The target is a nuclear transport factor 2 family protein from Flavobacteriaceae, and the starting design is an 80-residue minibinder. Every structure and outcome here comes from computation, with no affinity measured.

Target: MTKINIQADCNNAPKKEFLKDFNIAFASADTDFLLNHVDENIQWTIYGDKKIEGKKHFEKAILEMKNYVADEMNIFTIITHGVEAAVNGSMKIKDSIYNFCDIYQFKSLGVKPLQKCILMLSKKIRP

Starting design: GLLTFEEMKKLVKKFKEDEIVKELGMSVDEIIEKVKKNPNLYDRFSLLLYAVSAQYTEYGSMTKEEVGEFVEQFLKEQLN

A model of the two together, with the target as the first chain:
Amino acid sequence: MTKINIQADCNNAPKKEFLKDFNIAFASADTDFLLNHVDENIQWTIYGDKKIEGKKHFEKAILEMKNYVADEMNIFTIITHGVEAAVNGSMKIKDSIYNFCDIYQFKSLGVKPLQKCILMLSKKIRP
Amino acid sequence: GLLTFEEMKKLVKKFKEDEIVKELGMSVDEIIEKVKKNPNLYDRFSLLLYAVSAQYTEYGSMTKEEVGEFVEQFLKEQLN
Repeated sequence: MTKINIQADCNNAPKKEFLKDFNIAFASADTDFLLNHVDENIQWTIYGDKKIEGKKHFEKAILEMKNYVADEMNIFTIITHGVEAAVNGSMKIKDSIYNFCDIYQFKSLGVKPLQKCILMLSKKIRP
Repeated sequence: GLLTFEEMKKLVKKFKEDEIVKELGMSVDEIIEKVKKNPNLYDRFSLLLYAVSAQYTEYGSMTKEEVGEFVEQFLKEQLN
């Protein structure tokens, strides 16, 4: 039951629509969607934490995230350039709000699979 | 990329210049030169800066410090 607010304009761009759906799946722990859209050799860097290589380790990591389903996700910006992309937004998880900025790399000029993801999180300072 | 080198330099200087220089041991000019030499890195950094700087300047959804943390995180990860 994640509340989703999309401020980004996808402009009928397939990569932007995919990244929107991928982030929604991430926030709601839709592990089947996530697994079906990453490369066998996916590299996932969680800044300040760990670097995950391979789809099997990726699956393990996203299963652990089921305890952190977001109550709310905002997607502010989706930008693509070639095989690279960035998504910026915020998530409310339990009593905390996090800003995120993710850098993605697609394996080819097509929409999928994702080959690389760099996840950056920053806990918002409460007023 | 999405930003000129001068635009990229301005944004790095705007967001935590002193901390970034201290943490990396490189001046802003040295950082930009290293990014410039790697077209994929340049594109990724342009994407990051474009995405997060708007949240401070346009929408007020991120503080200057929060934007700077993303800039610092990216550079530390990608320039190692």

The binder lays helices 4 and 5 and their connecting loop against the target's strands. On helix 4, L47, L48 and V52 cover a largely nonpolar surface that includes target I79, A85, C101 and M120. Binder R44 forms a salt bridge with target E84, and binder Q55 hydrogen-bonds to target T77 and N88. On helix 5, F70 rests on target N99 to C101 and M120 to S122. This is the first working design, and all mutations are in the binder.

What happens with L47->E and Q55->N?

Result: The design underperforms badly in silico and has no reliable placement on the target. Glutamate brings a negative charge to where leucine lay against target I79, E84 and A85, inviting repulsion from E84. Asparagine may be too short to keep glutamine's hydrogen bonds.

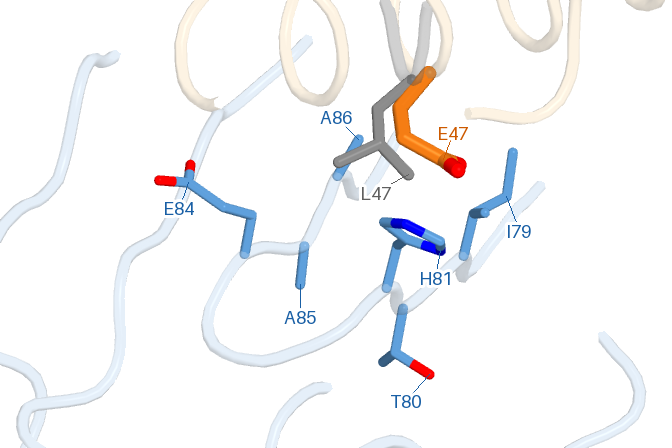
L47->E overlaid on the earlier pose near target I79, E84 and A85, with the old side chain gray, the new one orange and target residues blue. These views use one predicted model apiece and draw its polar contacts as dashes; the description keeps to bonds found in a majority of the models.

How do L48->Y, V52->E, M62->S and Q73->L fare together?

Result: They come out far behind in the prediction, with the binding mode uncertain. Binder L48 and V52 both covered target C101, where a bulky ring or a charge may fit poorly. Serine also offers target N99 less surface than methionine did.

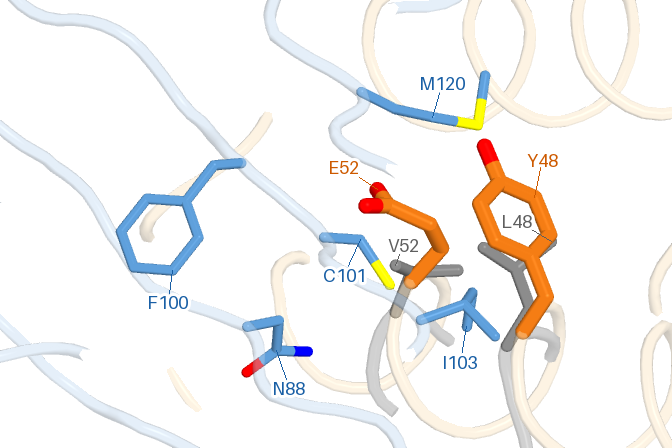
L48->Y and V52->E beside target C101, I103 and M120.

What about L48->I, Y50->F, V52->E and F74->L?

Result: A much weaker binder is expected, and no dependable pose emerges. Most of these mutations keep a hydrophobic side chain, but V52->E again places a charge by target C101. Leucine may also fill less of the space binder F74 occupied against target I103 and M120.

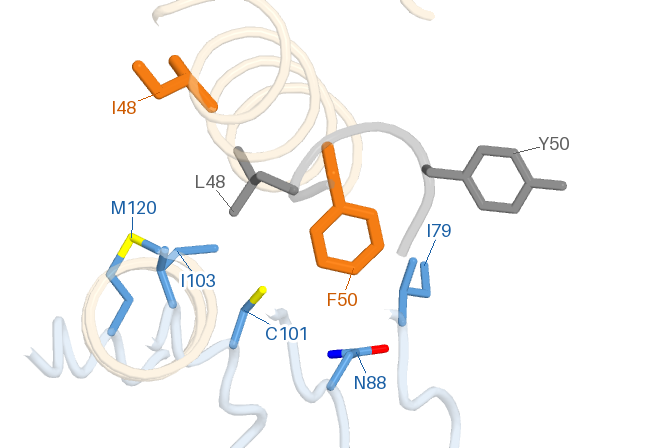
Y50->F and L48->I overlaid on the earlier pose near target I79, C101 and M120.

What do S61->G and E66->D do?

Result: The pair is expected to reduce affinity, and the docking becomes uncertain. Glycine removes the side chain that touched target F76 and may loosen the binder's loop. Aspartate keeps the charge of binder E66 but may fall short of its hydrogen-bond partners, target N99 and the I125 backbone.

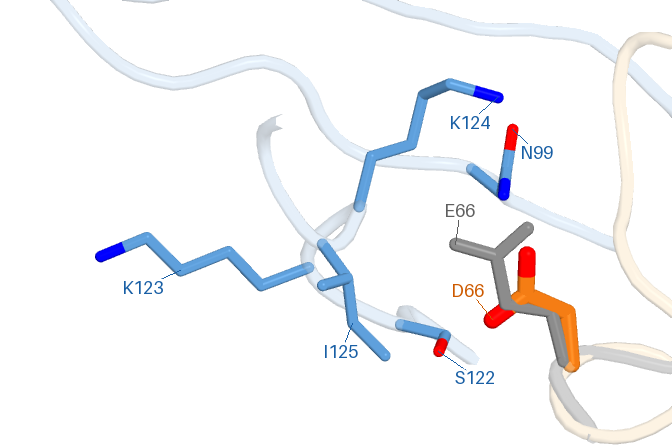
E66->D overlaid on the earlier pose near target N99 and I125.

Where do N40->S, A51->R, F70->H and Q73->D lead?

Result: The design falls far behind in the prediction, without a trustworthy pose. Arginine needs much more room than alanine took beside target T77. Histidine is more polar than the phenylalanine that covered target C101 and M120. Either could hurt, though the group hides individual effects.

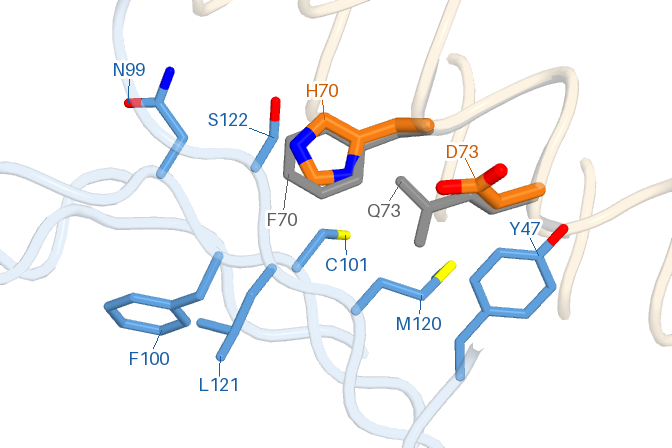
F70->H and Q73->D overlaid on the earlier pose near target Y47, C101 and M120.

How does the binder take D43->N, R44->F, L47->M and K76->Y?

Result: It underperforms in silico, and its position is unresolved. Phenylalanine cannot make the salt bridge to target E84, and its rigid ring may sit awkwardly by target I103. Methionine replaces the branched leucine against target I79 with a more flexible chain.

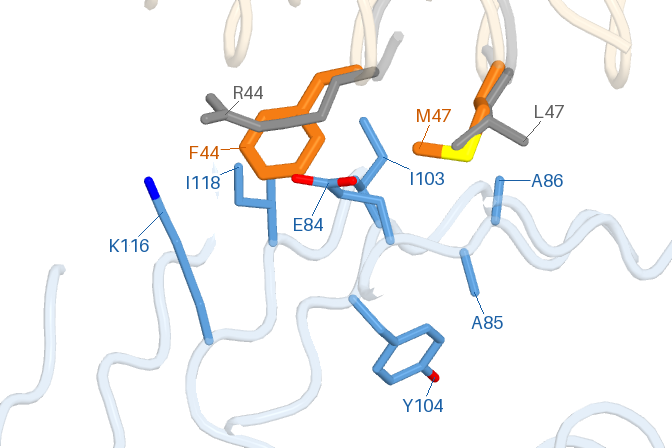
R44->F and L47->M beside target E84, A85 and I103.

What comes of A51->G with F70->H?

Result: Affinity is expected to drop sharply, and no convincing complex forms. Glycine gives up the methyl group that touched target T77 and tends to destabilize helices. Histidine again puts a polar ring in the broad site that binder F70 filled.

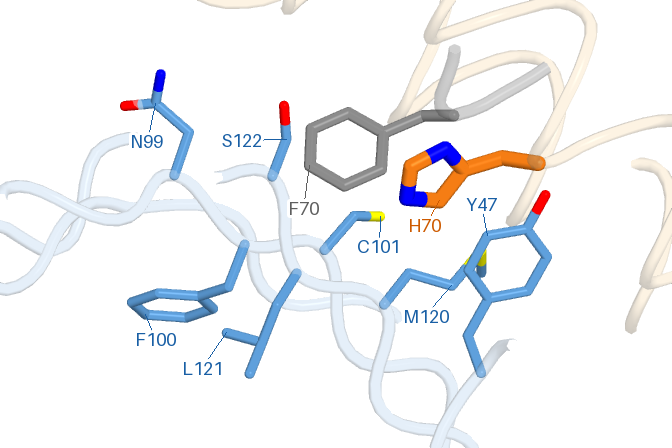
F70->H beside target C101, M120, L121 and S122.

And R44->Y with Q73->E?

Result: This design is expected to be a far weaker binder, with no settled pose. As with phenylalanine, tyrosine trades a flexible chain and its salt bridge for a ring. Glutamate adds a charge where neutral glutamine lay against target Y47 and M120.

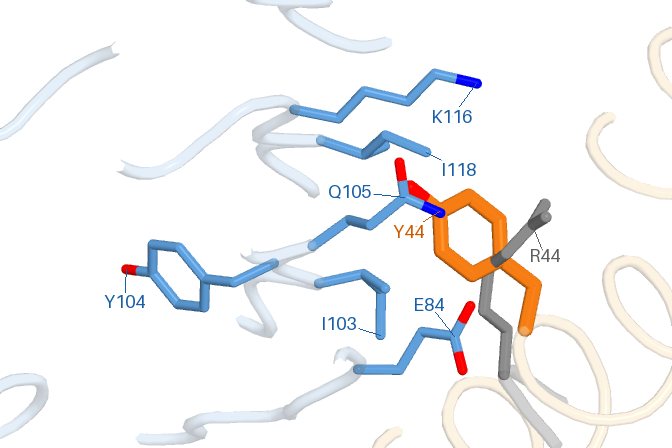
R44->Y beside target E84, I103 and K116.

What is the effect of D43->Q, L47->Y, Q73->I and Q78->I?

Result: The set comes out behind in the prediction, and its contacts cannot be read reliably. Tyrosine may be too large for leucine's place against target I79 and A85. The isoleucines branch close to the backbone, which suits a helix less well than glutamine does.

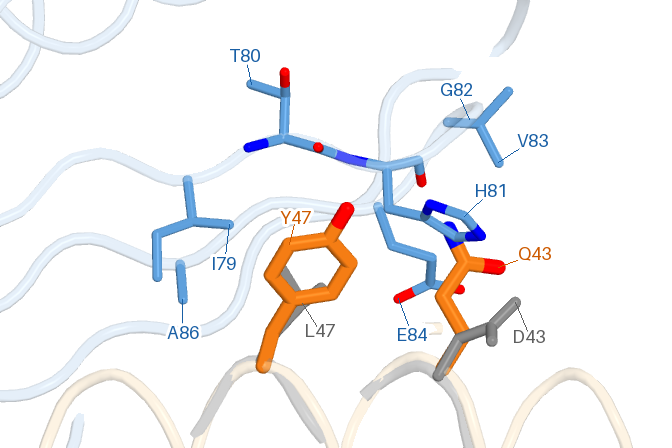
L47->Y and D43->Q overlaid on the earlier pose near target I79, H81 and E84.

How do L48->N and E77->K perform?

Result: They underperform by a wide margin in silico, leaving the pose in doubt. Asparagine puts a polar amide against target C101 and M120, probably a poor substitute for leucine. Lysine reverses a charge next to target Y47.

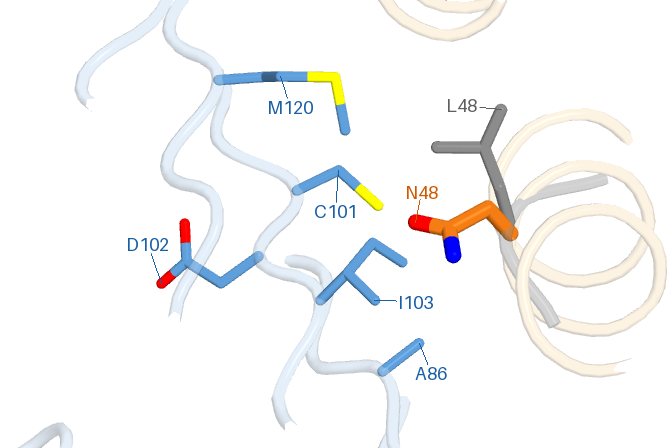
L48->N overlaid on the earlier pose near target C101, I103 and M120.

What follows from N40->S and Y50->L?

Result: The pair comes out ahead in the prediction and becomes the working design. Binder N40 only grazed target E84, whereas serine's hydroxyl hydrogen-bonds to it. Leucine keeps little of tyrosine's contact with target I79, but binder L2 and L47 now reach target H81. N40->S also appeared in an earlier losing group, so that group's other mutations probably caused its decline.

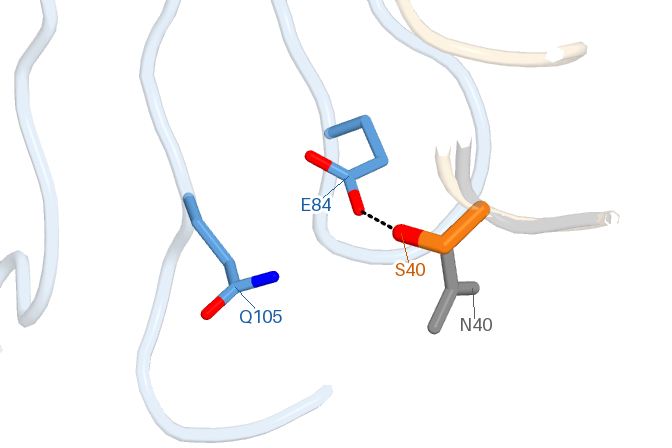
N40->S beside target E84 and Q105.

On this background, what do E69->K and F70->L do?

Result: A weaker binder is expected. Lysine loses glutamate's hydrogen bond to target S122, and leucine retains only target M120 from phenylalanine's wide footprint. Helix 4 gains hydrogen bonds to target N88 and the F76 and F100 backbones but loses contacts with target T77 and H81. The exchange apparently does not make up for the lost coverage.

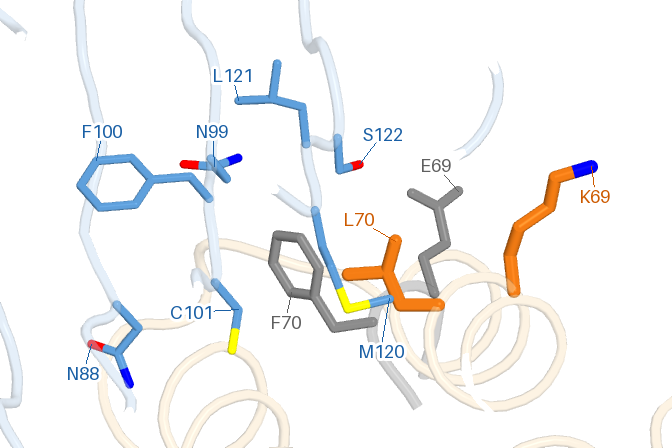
F70->L and E69->K beside target C101, M120 and S122.

What if the mutations are L2->S, R44->M, Q55->L and F74->L?

Result: The design underperforms heavily in silico and cannot be placed with confidence. Binder L2 had touched target H81, and binder F74 had covered target I103 and M120; both side chains shrink. The salt bridge to target E84 and the side-chain hydrogen bond to target T77 also become impossible. Which change matters most is unclear.

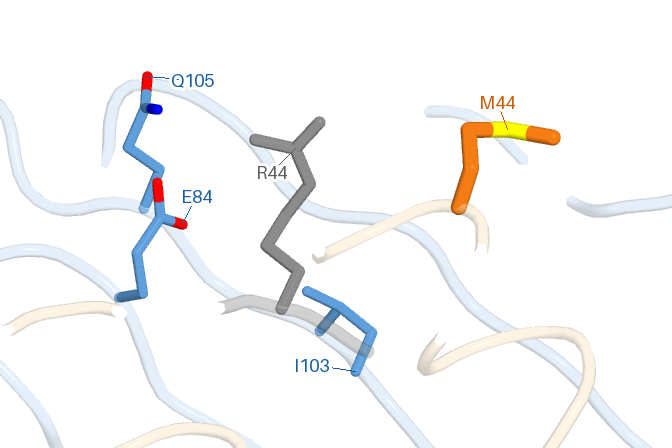
R44->M overlaid on the earlier pose near target E84 and I103.

How about L47->M, Q55->R, E69->Q and F70->I?

Result: These are expected to reduce affinity greatly, and the pose is again unreliable. Binder L47 and F70 both made broad contacts, which their replacements may not reproduce despite being hydrophobic. Arginine adds bulk and charge beside target F76.

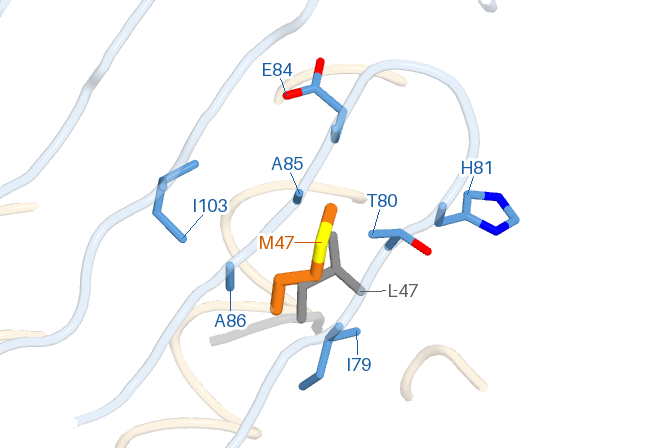
L47->M beside target I79, H81 and A85.

What happens with M8->Q, Q55->M, S61->V and Q78->E?

Result: The design outperforms in silico and takes over as the working design. Methionine gives up the hydrogen bond to target T77 but lies along target F76, N88 and G89, suggesting that a long, flexible, uncharged chain suits this spot. Valine preserves serine's contacts, and binder Y59 now engages target F76 too. Binder E78 hydrogen-bonds to target Y47, which glutamine did not, while binder Q8 has no stable target contact. The gain comes even though binder E66 and E69 lose hydrogen bonds to target N99 and S122.

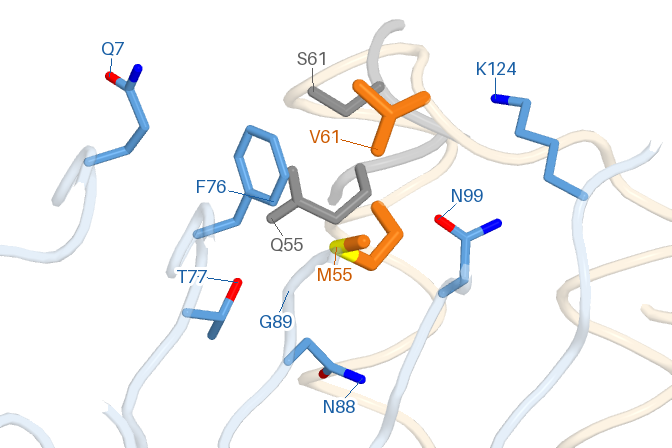
Q55->M and S61->V beside target F76, N88 and G89.

Where do V12->I and R44->M leave the binder?

Result: They are expected to enhance affinity, and both are carried forward. Methionine keeps arginine's packing against target E84 and I103 and gives up the salt bridge, but it also removes a positive charge near target K116. Binder E78 now pairs with that lysine, and binder S40 gains a hydrogen bond to target Q105. Position 12 makes no lasting target contact before or after. R44->M was also in an earlier losing group, so its value likely depends on the surrounding sequence.

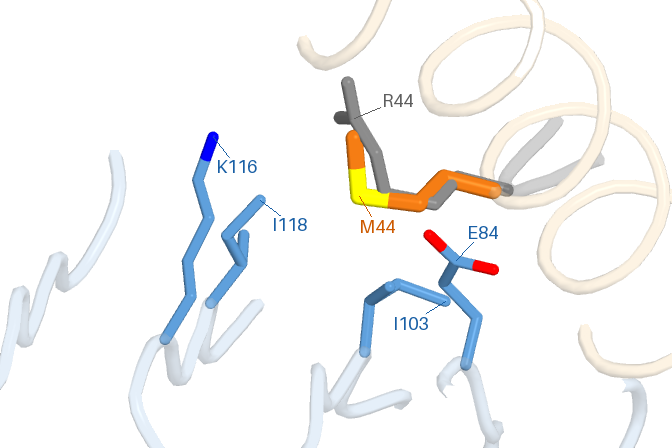
R44->M beside target E84, I103 and K116.

What do M44->R and Q73->E do?

Result: The design comes out behind in the prediction, so the working design stays. Arginine still touches target E84 and I103 but does not regain its salt bridge, and glutamate still touches target Y47. Binder E78 loses its salt bridge to target K116. This fits arginine disturbing that pairing, although Q73->E may contribute.

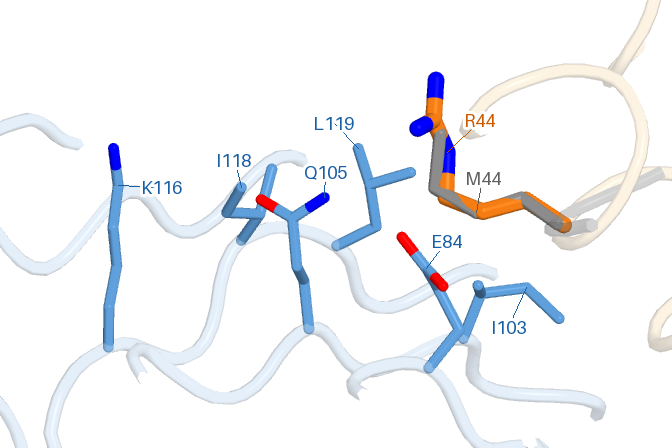
M44->R beside target E84, I103 and K116.

The best design overall carries M8->Q, V12->I, N40->S, R44->M, Y50->L, Q55->M, S61->V and Q78->E. It comes out far ahead of the start in the prediction, with a confidently modelled interface.

Final design: GLLTFEEQKKLIKKFKEDEIVKELGMSVDEIIEKVKKNPSLYDMFSLLLLAVSAMYTEYGVMTKEEVGEFVEQFLKEELN

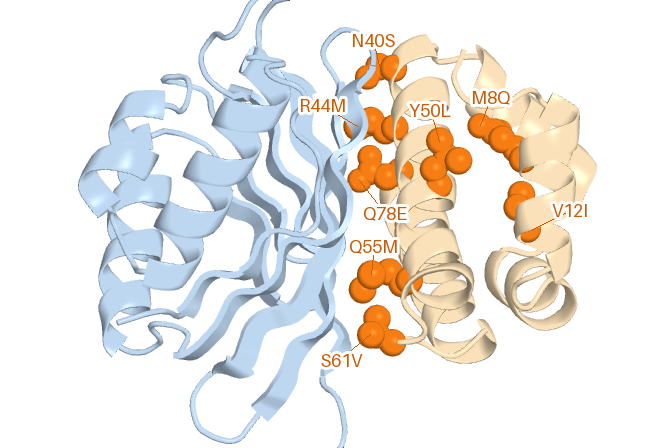
The whole final complex, with the target pale blue, the binder pale orange and side chains that differ from the start as orange spheres.

For this target, the predictions favor a hydrophobic center: binder L47 on target I79 and A85, L48 on target I103 and M120, V52 on target C101, and F70 across target C101 and M120 to S122. They also favor keeping a small alanine at binder 51, and glutamine at 73 and phenylalanine at 74 by target Y47. Every design that changed one of these lost ground, though always with other mutations present.

Around that center, the favored binder has flexible, uncharged methionines at 44 and 55, with Y59 and V61 against target F76. Its polar groups have specific partners: binder S40 with target E84 and Q105, binder E77 with target K51, and binder E78 with target Y47 and K116. The predictions argue against charged or polar side chains in the center, aromatic rings at binder 44, 47 or 48, and anything smaller than phenylalanine at 70.